Biochemist: The target is a DUF4189 domain-containing protein from Alphaproteobacteria: MLRILQTAIVSMALLAGTAMAQSAPQYWVTYAHDTKTGAWGLGWGKTDRQATINDALSRCAKPGCKSGDVTLARCIAAAQGTQGGPWFAAGNDANTAQGHAMRFCRNGGAGSTCEVQAVRCGG

The starting nanobody, numbered sequentially rather than by an antibody scheme, is: QLQLVESGGGLVQAGGSLRLSCTASGSYAFIGWFRQGPGKEREFVAVIIASTGSTYYVDSVKGRFTISRDNAKNTLYLQMNSLKSEDTAVYYCAASQDPFFFWFKYWGKGTRVTVSS

Modelled complex:
Amino acid sequence: MLRILQTAIVSMALLAGTAMAQSAPQYWVTYAHDTKTGAWGLGWGKTDRQATINDALSRCAKPGCKSGDVTLARCIAAAQGTQGGPWFAAGNDANTAQGHAMRFCRNGGAGSTCEVQAVRCGG
Amino acid sequence: QLQLVESGGGLVQAGGSLRLSCTASGSYAFIGWFRQGPGKEREFVAVIIASTGSTYYVDSVKGRFTISRDNAKNTLYLQMNSLKSEDTAVYYCAASQDPFFFWFKYWGKGTRVTVSS
């Protein structure tokens, strides 16, 4: 099964897959958050999953910092208002990531007080 | 591992109605619906945030689609009214257990909706 898949991928990469497979590199994004202090940090723009987590934790920079879900995406954004949050979102461009983060923030209880705090993209 | 099982897809005439269901095997922070039409990218349709009950819809379905849930059955619904041919898609239930990150980690296998003219 795996060997057949590898052979098929190589063959298709030479004929069709090279045009479709040469999209942007697979970047990871995540966040880290210490809910007691409110500290947070983003990880982005690396092809190594664990390195991305370590970046987020380092930027959060508190003993209580914990990473959240880690996913493949080019961009990550953070939004926050006067209550709750911060709220994070992934996207394949900056506008998508920040739009999702703002929508999530507004529906998470911060309403019209929500503002984008950061947008970070790889590549 | 949170599992999501959709049902309720089928063939329906334009102007008709259909209700989709999604049963979740555990708790979630938010749960919703995506769809993928022929030759199109998967798109967001609607979501419920578990802690607040807040709902949000993509503009193209506002007023026609209603997302709701029955917490006793741990089941999510999508009531689709005034269906149009452009609503033809595979509909996916999707959820997250991370209350801070708008990214859907868990996906059902999908249920097909075909709207005929």

Structural biologist: The structures and binding changes we discuss are computational predictions, not experimental observations.

Biochemist: The first step is F102Y. The binder's Phe102 lies against target Ala89, His100 and Phe104, and its backbone hydrogen-bonds to that of target Phe88. What happens?

Structural biologist: The swap is predicted to be tolerated. Tyrosine keeps all those contacts, so its hydroxyl seems to add nothing. The starting design remains our template, which changes only when a step improves on it.

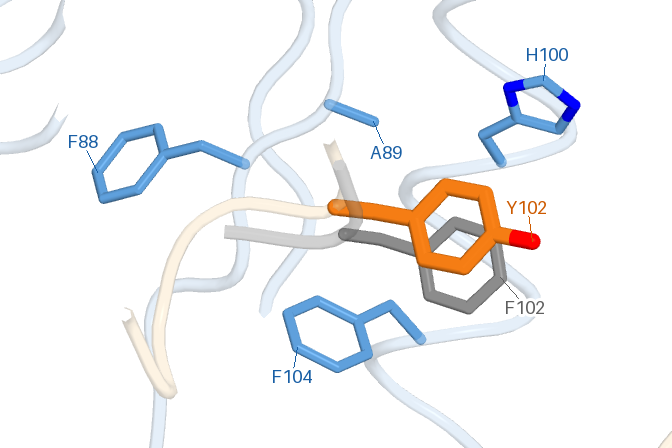
F102Y beside target Phe88, Ala89, His100 and Phe104, with the old side chain gray, the new one orange and target residues blue. Here and below, any dashes link polar atoms that lie close in one sampled model; some don't hold up in repeat predictions, and the text doesn't count them.

Biochemist: And D98L? Binder Asp98 hydrogen-bonds to target Tyr31 and the backbone of target Asp69, despite sitting near that residue's negative charge.

Structural biologist: It is predicted to weaken binding greatly, and no reliable bound arrangement emerges. Leucine removes the charge repulsion, but its side chain cannot make hydrogen bonds, which probably matter more.

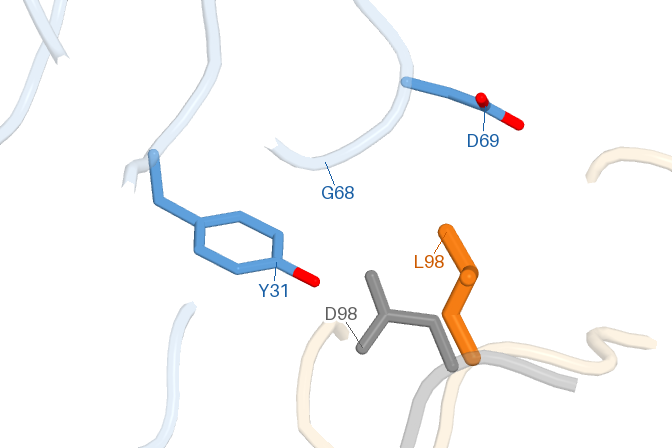
D98L beside target Tyr31, Gly68 and Asp69.

Biochemist: What about F100Y with F101L? Binder Phe100 touches target Tyr31, His33, Thr35 and Phe88, while binder Phe101 spans target Tyr31, Asp69, Thr71, Ile76 and Phe88 through Ala90.

Structural biologist: Predicted binding is about unchanged, so the template stays. Tyrosine loses target Thr35, the smaller leucine loses target Thr71, Ile76 and Ala90, and a salt bridge to target Asp69 disappears. New contacts may compensate, including a backbone hydrogen bond between binder Phe102 and target Ala90.

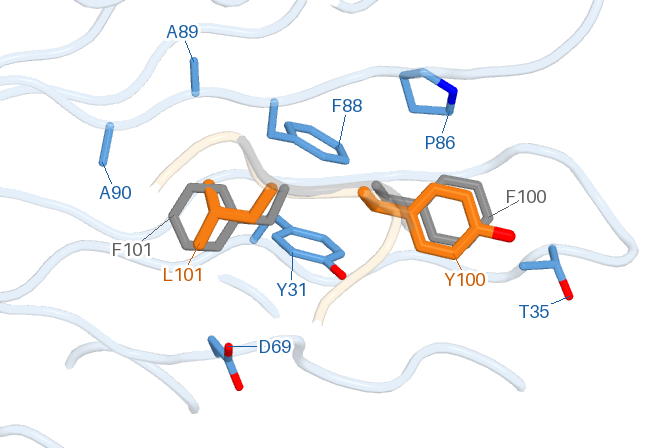
F100Y and F101L among target Tyr31, Thr35, Asp69, Phe88 and Ala90.

Biochemist: Suppose F100Y comes with Y56S instead. Binder Tyr56 rests against target Arg103 and hydrogen-bonds to it.

Structural biologist: That pair is predicted to be tolerated, without displacing the template. Both positions keep their partners, with serine apparently able to stand in for tyrosine at target Arg103.

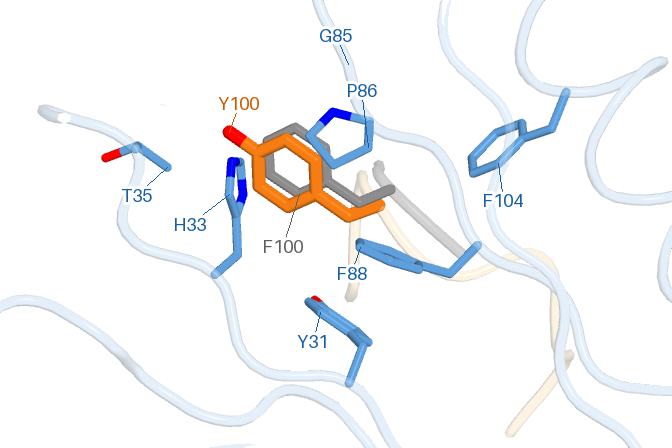
F100Y near target Tyr31, His33, Thr35 and Phe88.

Biochemist: Binder Lys105 forms the salt bridge with target Asp69. How does K105Y fare?

Structural biologist: It is predicted to weaken binding. Tyrosine still touches target Asp69 but cannot pair with its charge, and binder Asp98 loses its hold on that residue too. The lysine may help offset the neighboring negative charges.

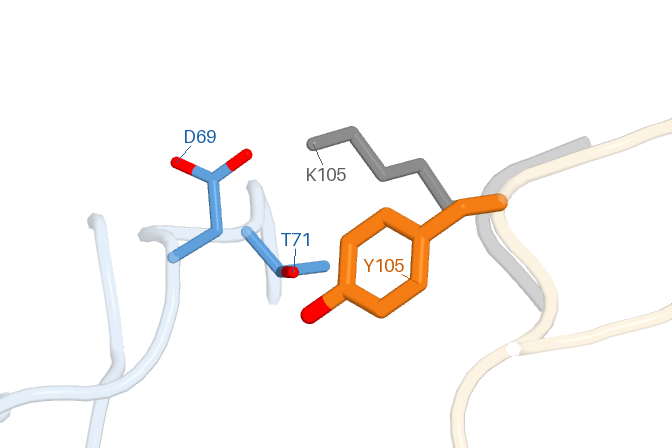
K105Y beside target Asp69 and Thr71.

Biochemist: Next is S54Y with F102N. Binder Ser54 only grazes target Asn107, while binder Phe102 has its ring against target Ala89, His100 and Phe104.

Structural biologist: Together they are predicted to be severely damaging, and the binder cannot be placed with confidence. Losing the ring that bridges the target's strand and helix is a plausible cause, though the two swaps aren't separated.

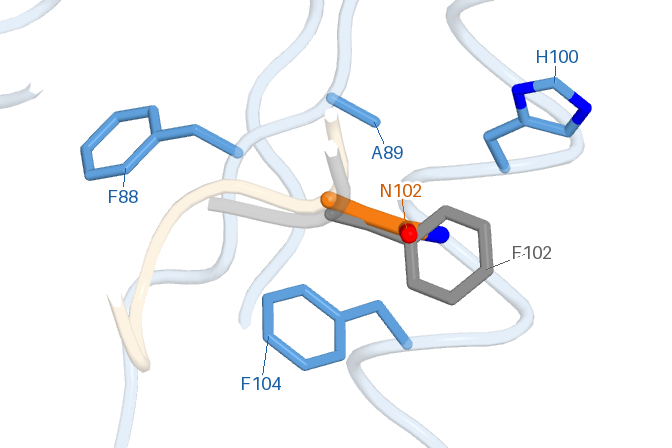
F102N beside target Phe88, Ala89, His100 and Phe104.

Biochemist: And F100H with W103F? Binder Phe100 sits against target Tyr31, His33, Thr35 and Phe88. Binder Trp103 touches target Asp69 and Thr71, hydrogen-bonding to the latter.

Structural biologist: This step is predicted to strengthen binding, and both swaps enter the template. Histidine gives up target Thr35 but keeps the backbone pairing with target Phe88 and adds a hydrogen bond to target Pro86's backbone. Phenylalanine touches target Thr71 without bonding, and binder Thr52 now meets target Gly108. The polar ring's new bond may help, but neither swap can take sole credit.

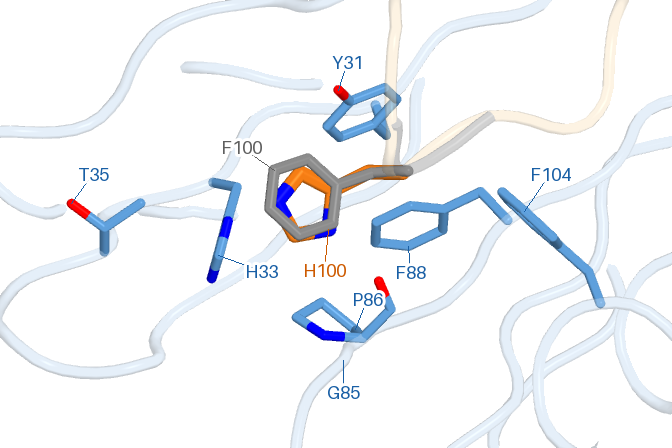
F100H near target Tyr31, His33, Pro86 and Phe88.

Biochemist: On that template, binder Ser54 rests on target Asn107, and binder Phe103 on target Thr71. What do S54D and F103D do together?

Structural biologist: They are predicted to weaken binding sharply. Binder Asp103 hydrogen-bonds to target Thr71, but the binder shifts, and its Thr52 lets go of target Asn107 and Gly108. Extra negative charge near target Asp69 could be partly responsible.

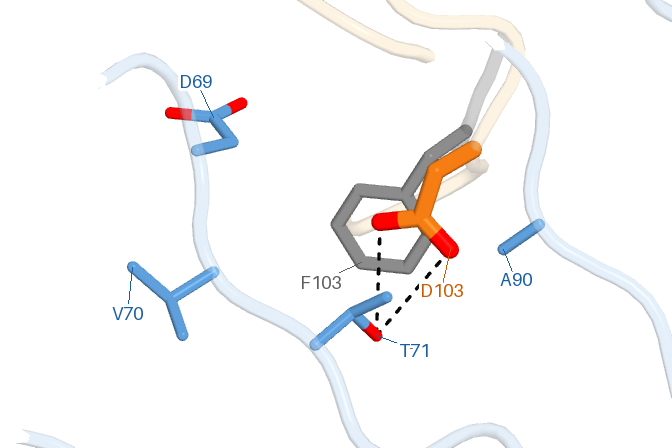
F103D near target Asp69, Val70, Thr71 and Ala90.

Biochemist: What about S96T? Binder Ser96 makes only glancing contact with target Asp69.

Structural biologist: It is predicted to be highly damaging. Threonine hardly reaches the target either, yet binder Thr52 loses target Asn107 and Gly108, and binder His100 no longer nestles against target Phe88. The local contacts don't explain so large an effect.

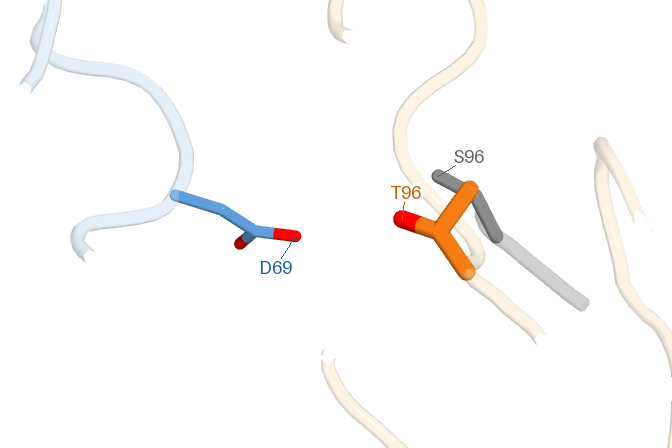
S96T beside target Asp69.

Biochemist: Back to binder Asp98, with its hydrogen bonds to target Tyr31 and Asp69. How does D98Y do?

Structural biologist: That swap is predicted to weaken binding greatly. Tyrosine leans on target Asp69 but makes neither bond, and the binder moves, pulling its His100 away from target Tyr31. The ring is probably too bulky for this polar site.

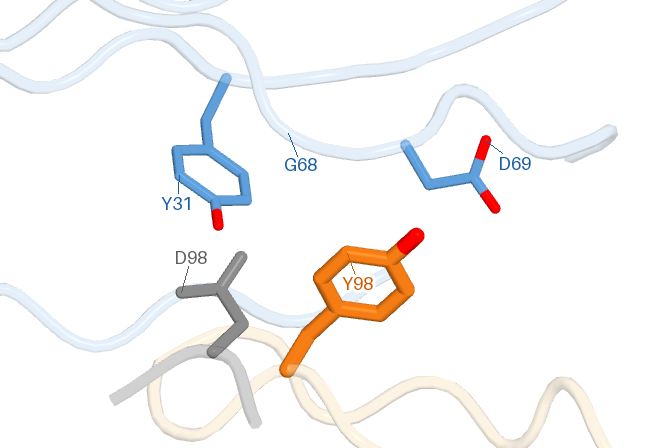
D98Y beside target Tyr31, Gly68 and Asp69.

Biochemist: And S54G, where the binder's serine lies against target Asn107?

Structural biologist: It is predicted to be advantageous, so Gly54 joins the template. Glycine scarcely touches target Asn107, and no new contact accounts for the gain. Its backbone freedom may suit this binder loop.

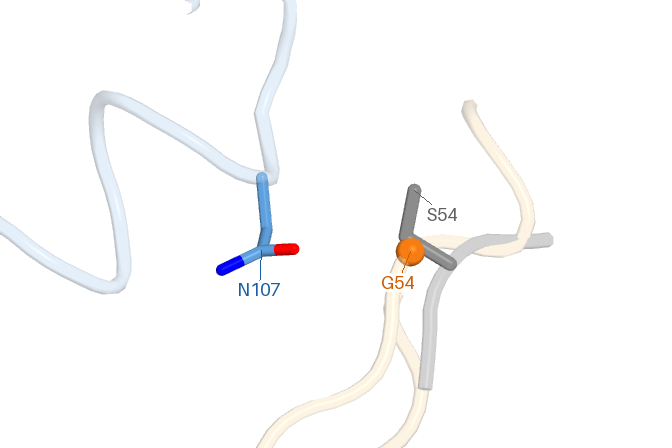
S54G beside target Asn107.

Biochemist: Now Y56Q with P99F. Binder Tyr56 currently lies along target Arg103 and Asn107, and binder Pro99 just brushes target Trp87 and Phe104.

Structural biologist: The pair is predicted to weaken binding. Glutamine keeps only target Arg103, and phenylalanine gains no firm contact. Either reduced coverage of the helix or the loss of proline's rigidity could be the cost.

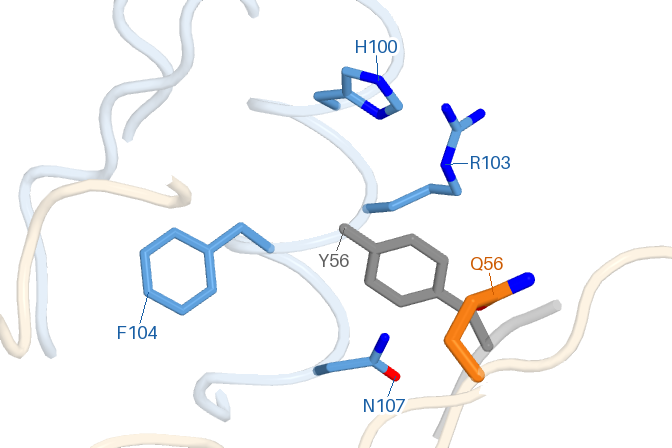
Y56Q near target His100, Arg103, Phe104 and Asn107.

Biochemist: Binder Phe30 sits against Phe104 on the target's helix. What does F30L do?

Structural biologist: It is predicted to strengthen binding and is carried forward. Leucine keeps that contact, while binder Phe102 gains a backbone hydrogen bond with target Ala90. Perhaps the smaller hydrophobic side chain lets the neighboring loop settle against the target's strand.

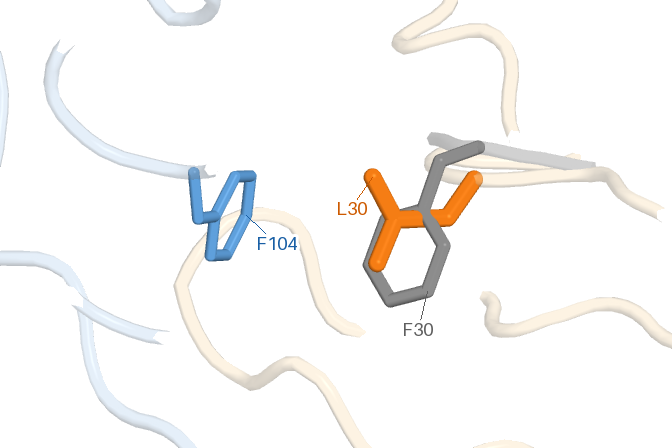
F30L beside target Phe104.

Biochemist: What about H100D with F103E? Binder His100 touches target Tyr31 and Phe88 and bonds to target Pro86's backbone. Binder Phe103 now contacts target Asp69 and Thr71.

Structural biologist: This step is predicted to be severely damaging, leaving no trustworthy bound structure. Replacing both rings with carboxylates probably sacrifices packing and adds repulsion near target Asp69, although each swap's share is unknown.

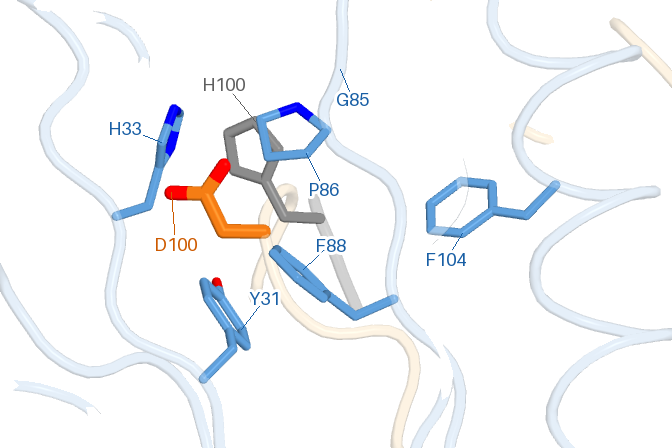
H100D, laid onto the earlier design's pose, near target Tyr31, Pro86 and Phe88.

Biochemist: And D98N? Binder Asp98 still bonds to target Tyr31 and the backbone of target Asp69, close to that like charge.

Structural biologist: It is predicted to weaken binding. Asparagine keeps the bond to target Tyr31 but loses the one to Asp69, and binder His100 and Phe102 lose contacts as well. A neutral amide appears to replace the carboxylate only partly as a hydrogen-bond acceptor.

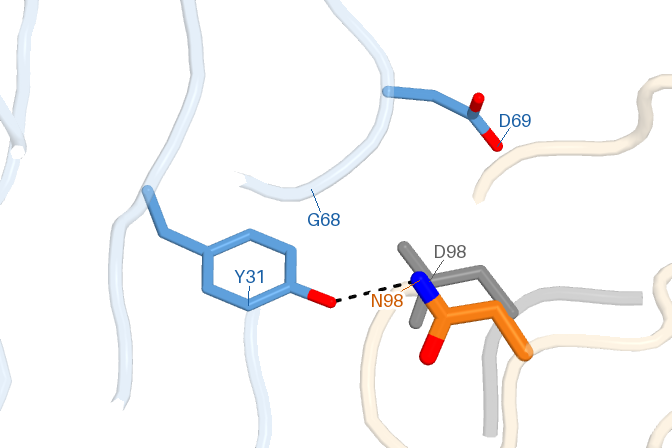
D98N beside target Tyr31, Gly68 and Asp69.

Biochemist: What if D98V replaces that same hydrogen-bonding aspartate?

Structural biologist: Valine is predicted to be very damaging. It makes neither bond and only skims target Tyr31, while binder Phe101 loses target Asp69. That fits a position needing polar bonds more than hydrophobic bulk.

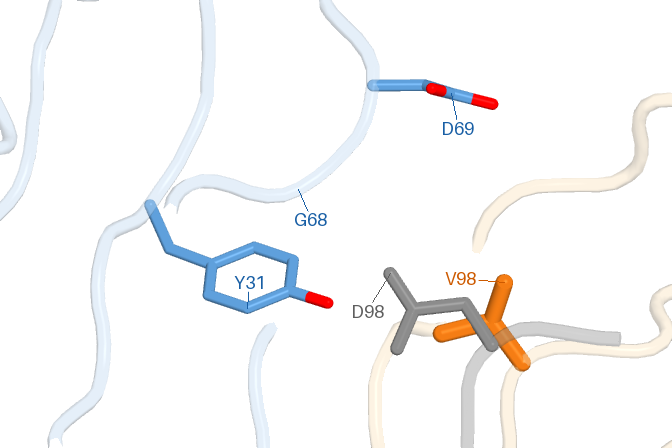
D98V beside target Tyr31, Gly68 and Asp69.

Biochemist: Consider G54Y with Y56G. Binder Gly54 hardly meets target Asn107, while binder Tyr56 covers target Arg103 and Asn107.

Structural biologist: The exchange is predicted to weaken binding greatly. The new tyrosine hydrogen-bonds to target Asn107, but binder Gly56 has no lasting contact. The backbone bond to target Ala90 and the salt bridge to target Asp69 also vanish. A ring at binder position 54 apparently cannot substitute for one at 56.

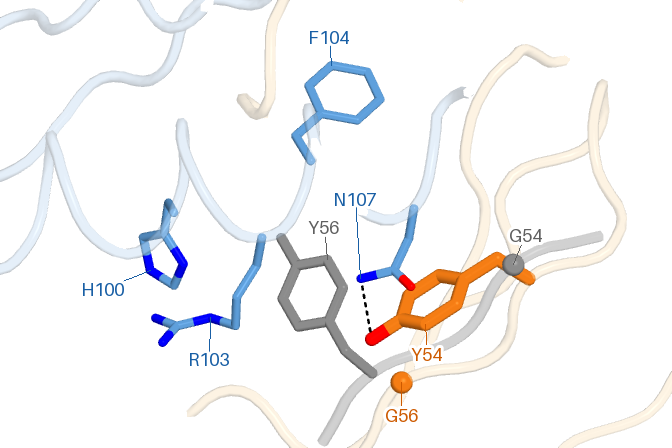
G54Y and Y56G near target His100, Arg103, Phe104 and Asn107.

Biochemist: How about H100I, given the binder histidine's contacts with target Tyr31 and Phe88 and its bond to target Pro86?

Structural biologist: It is predicted to be tolerated, and the template keeps histidine. Isoleucine loses that bond but preserves the backbone pairing with target Phe88 and reaches target His33 and Trp87. Added packing may balance the loss.

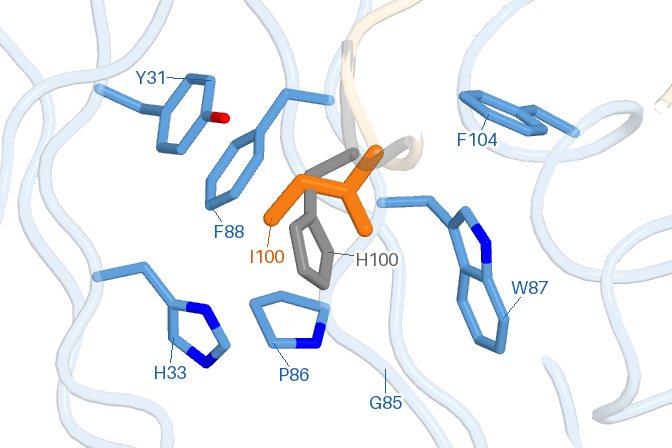
H100I near target Tyr31, His33, Pro86, Trp87 and Phe88.

Biochemist: And T55A? Binder Thr55 has only marginal contact with target Asn107.

Structural biologist: Predicted binding stays about the same, so the swap isn't adopted. Alanine is equally peripheral, suggesting that this side chain contributes little.

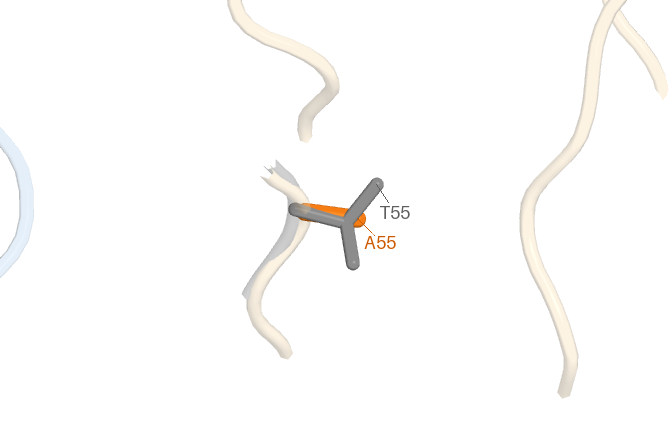
T55A, with no target residue close enough to be drawn.

Biochemist: Which design comes out best overall?

Structural biologist: The template carrying F30L, S54G, F100H and W103F, which has a confidently modelled interface and is predicted to bind far better than the start: QLQLVESGGGLVQAGGSLRLSCTASGSYALIGWFRQGPGKEREFVAVIIASTGGTYYVDSVKGRFTISRDNAKNTLYLQMNSLKSEDTAVYYCAASQDPHFFFFKYWGKGTRVTVSS

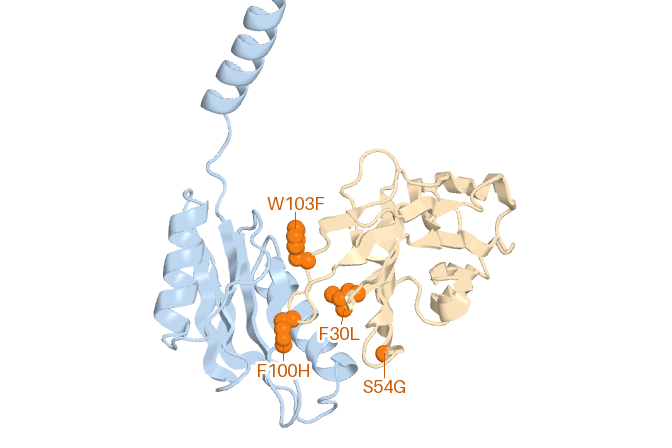
The final complex, with the target pale blue, the binder pale orange and side chains that differ from the start as orange spheres.

Biochemist: So what does this target want from a binder?

Structural biologist: The predictions favor a loop whose backbone, at binder positions 100 and 102, pairs with target Phe88 and Ala90. Binder position 102 suits an aromatic ring reaching the target's helix, and 101 a hydrophobic side chain spread over its strands. Binder position 100 accepts histidine or isoleucine, with phenylalanine at 103 lying against target Asp69 and Thr71.

Beside that patch, they favor binder Asp98 for its hydrogen bonds to target Tyr31 and Asp69, and binder Lys105 for its salt bridge. Along the helix, binder Leu30 and Ile49 cover target Phe104, binder Thr52 and Tyr56 hold target Asn107, and glycine is preferred at binder position 54.

They argue against replacing binder Asp98, even with asparagine, or enlarging binder Ser96 to threonine. They also disfavor acids at binder positions 100 and 103 and asparagine at 102, though that evidence comes only from paired swaps.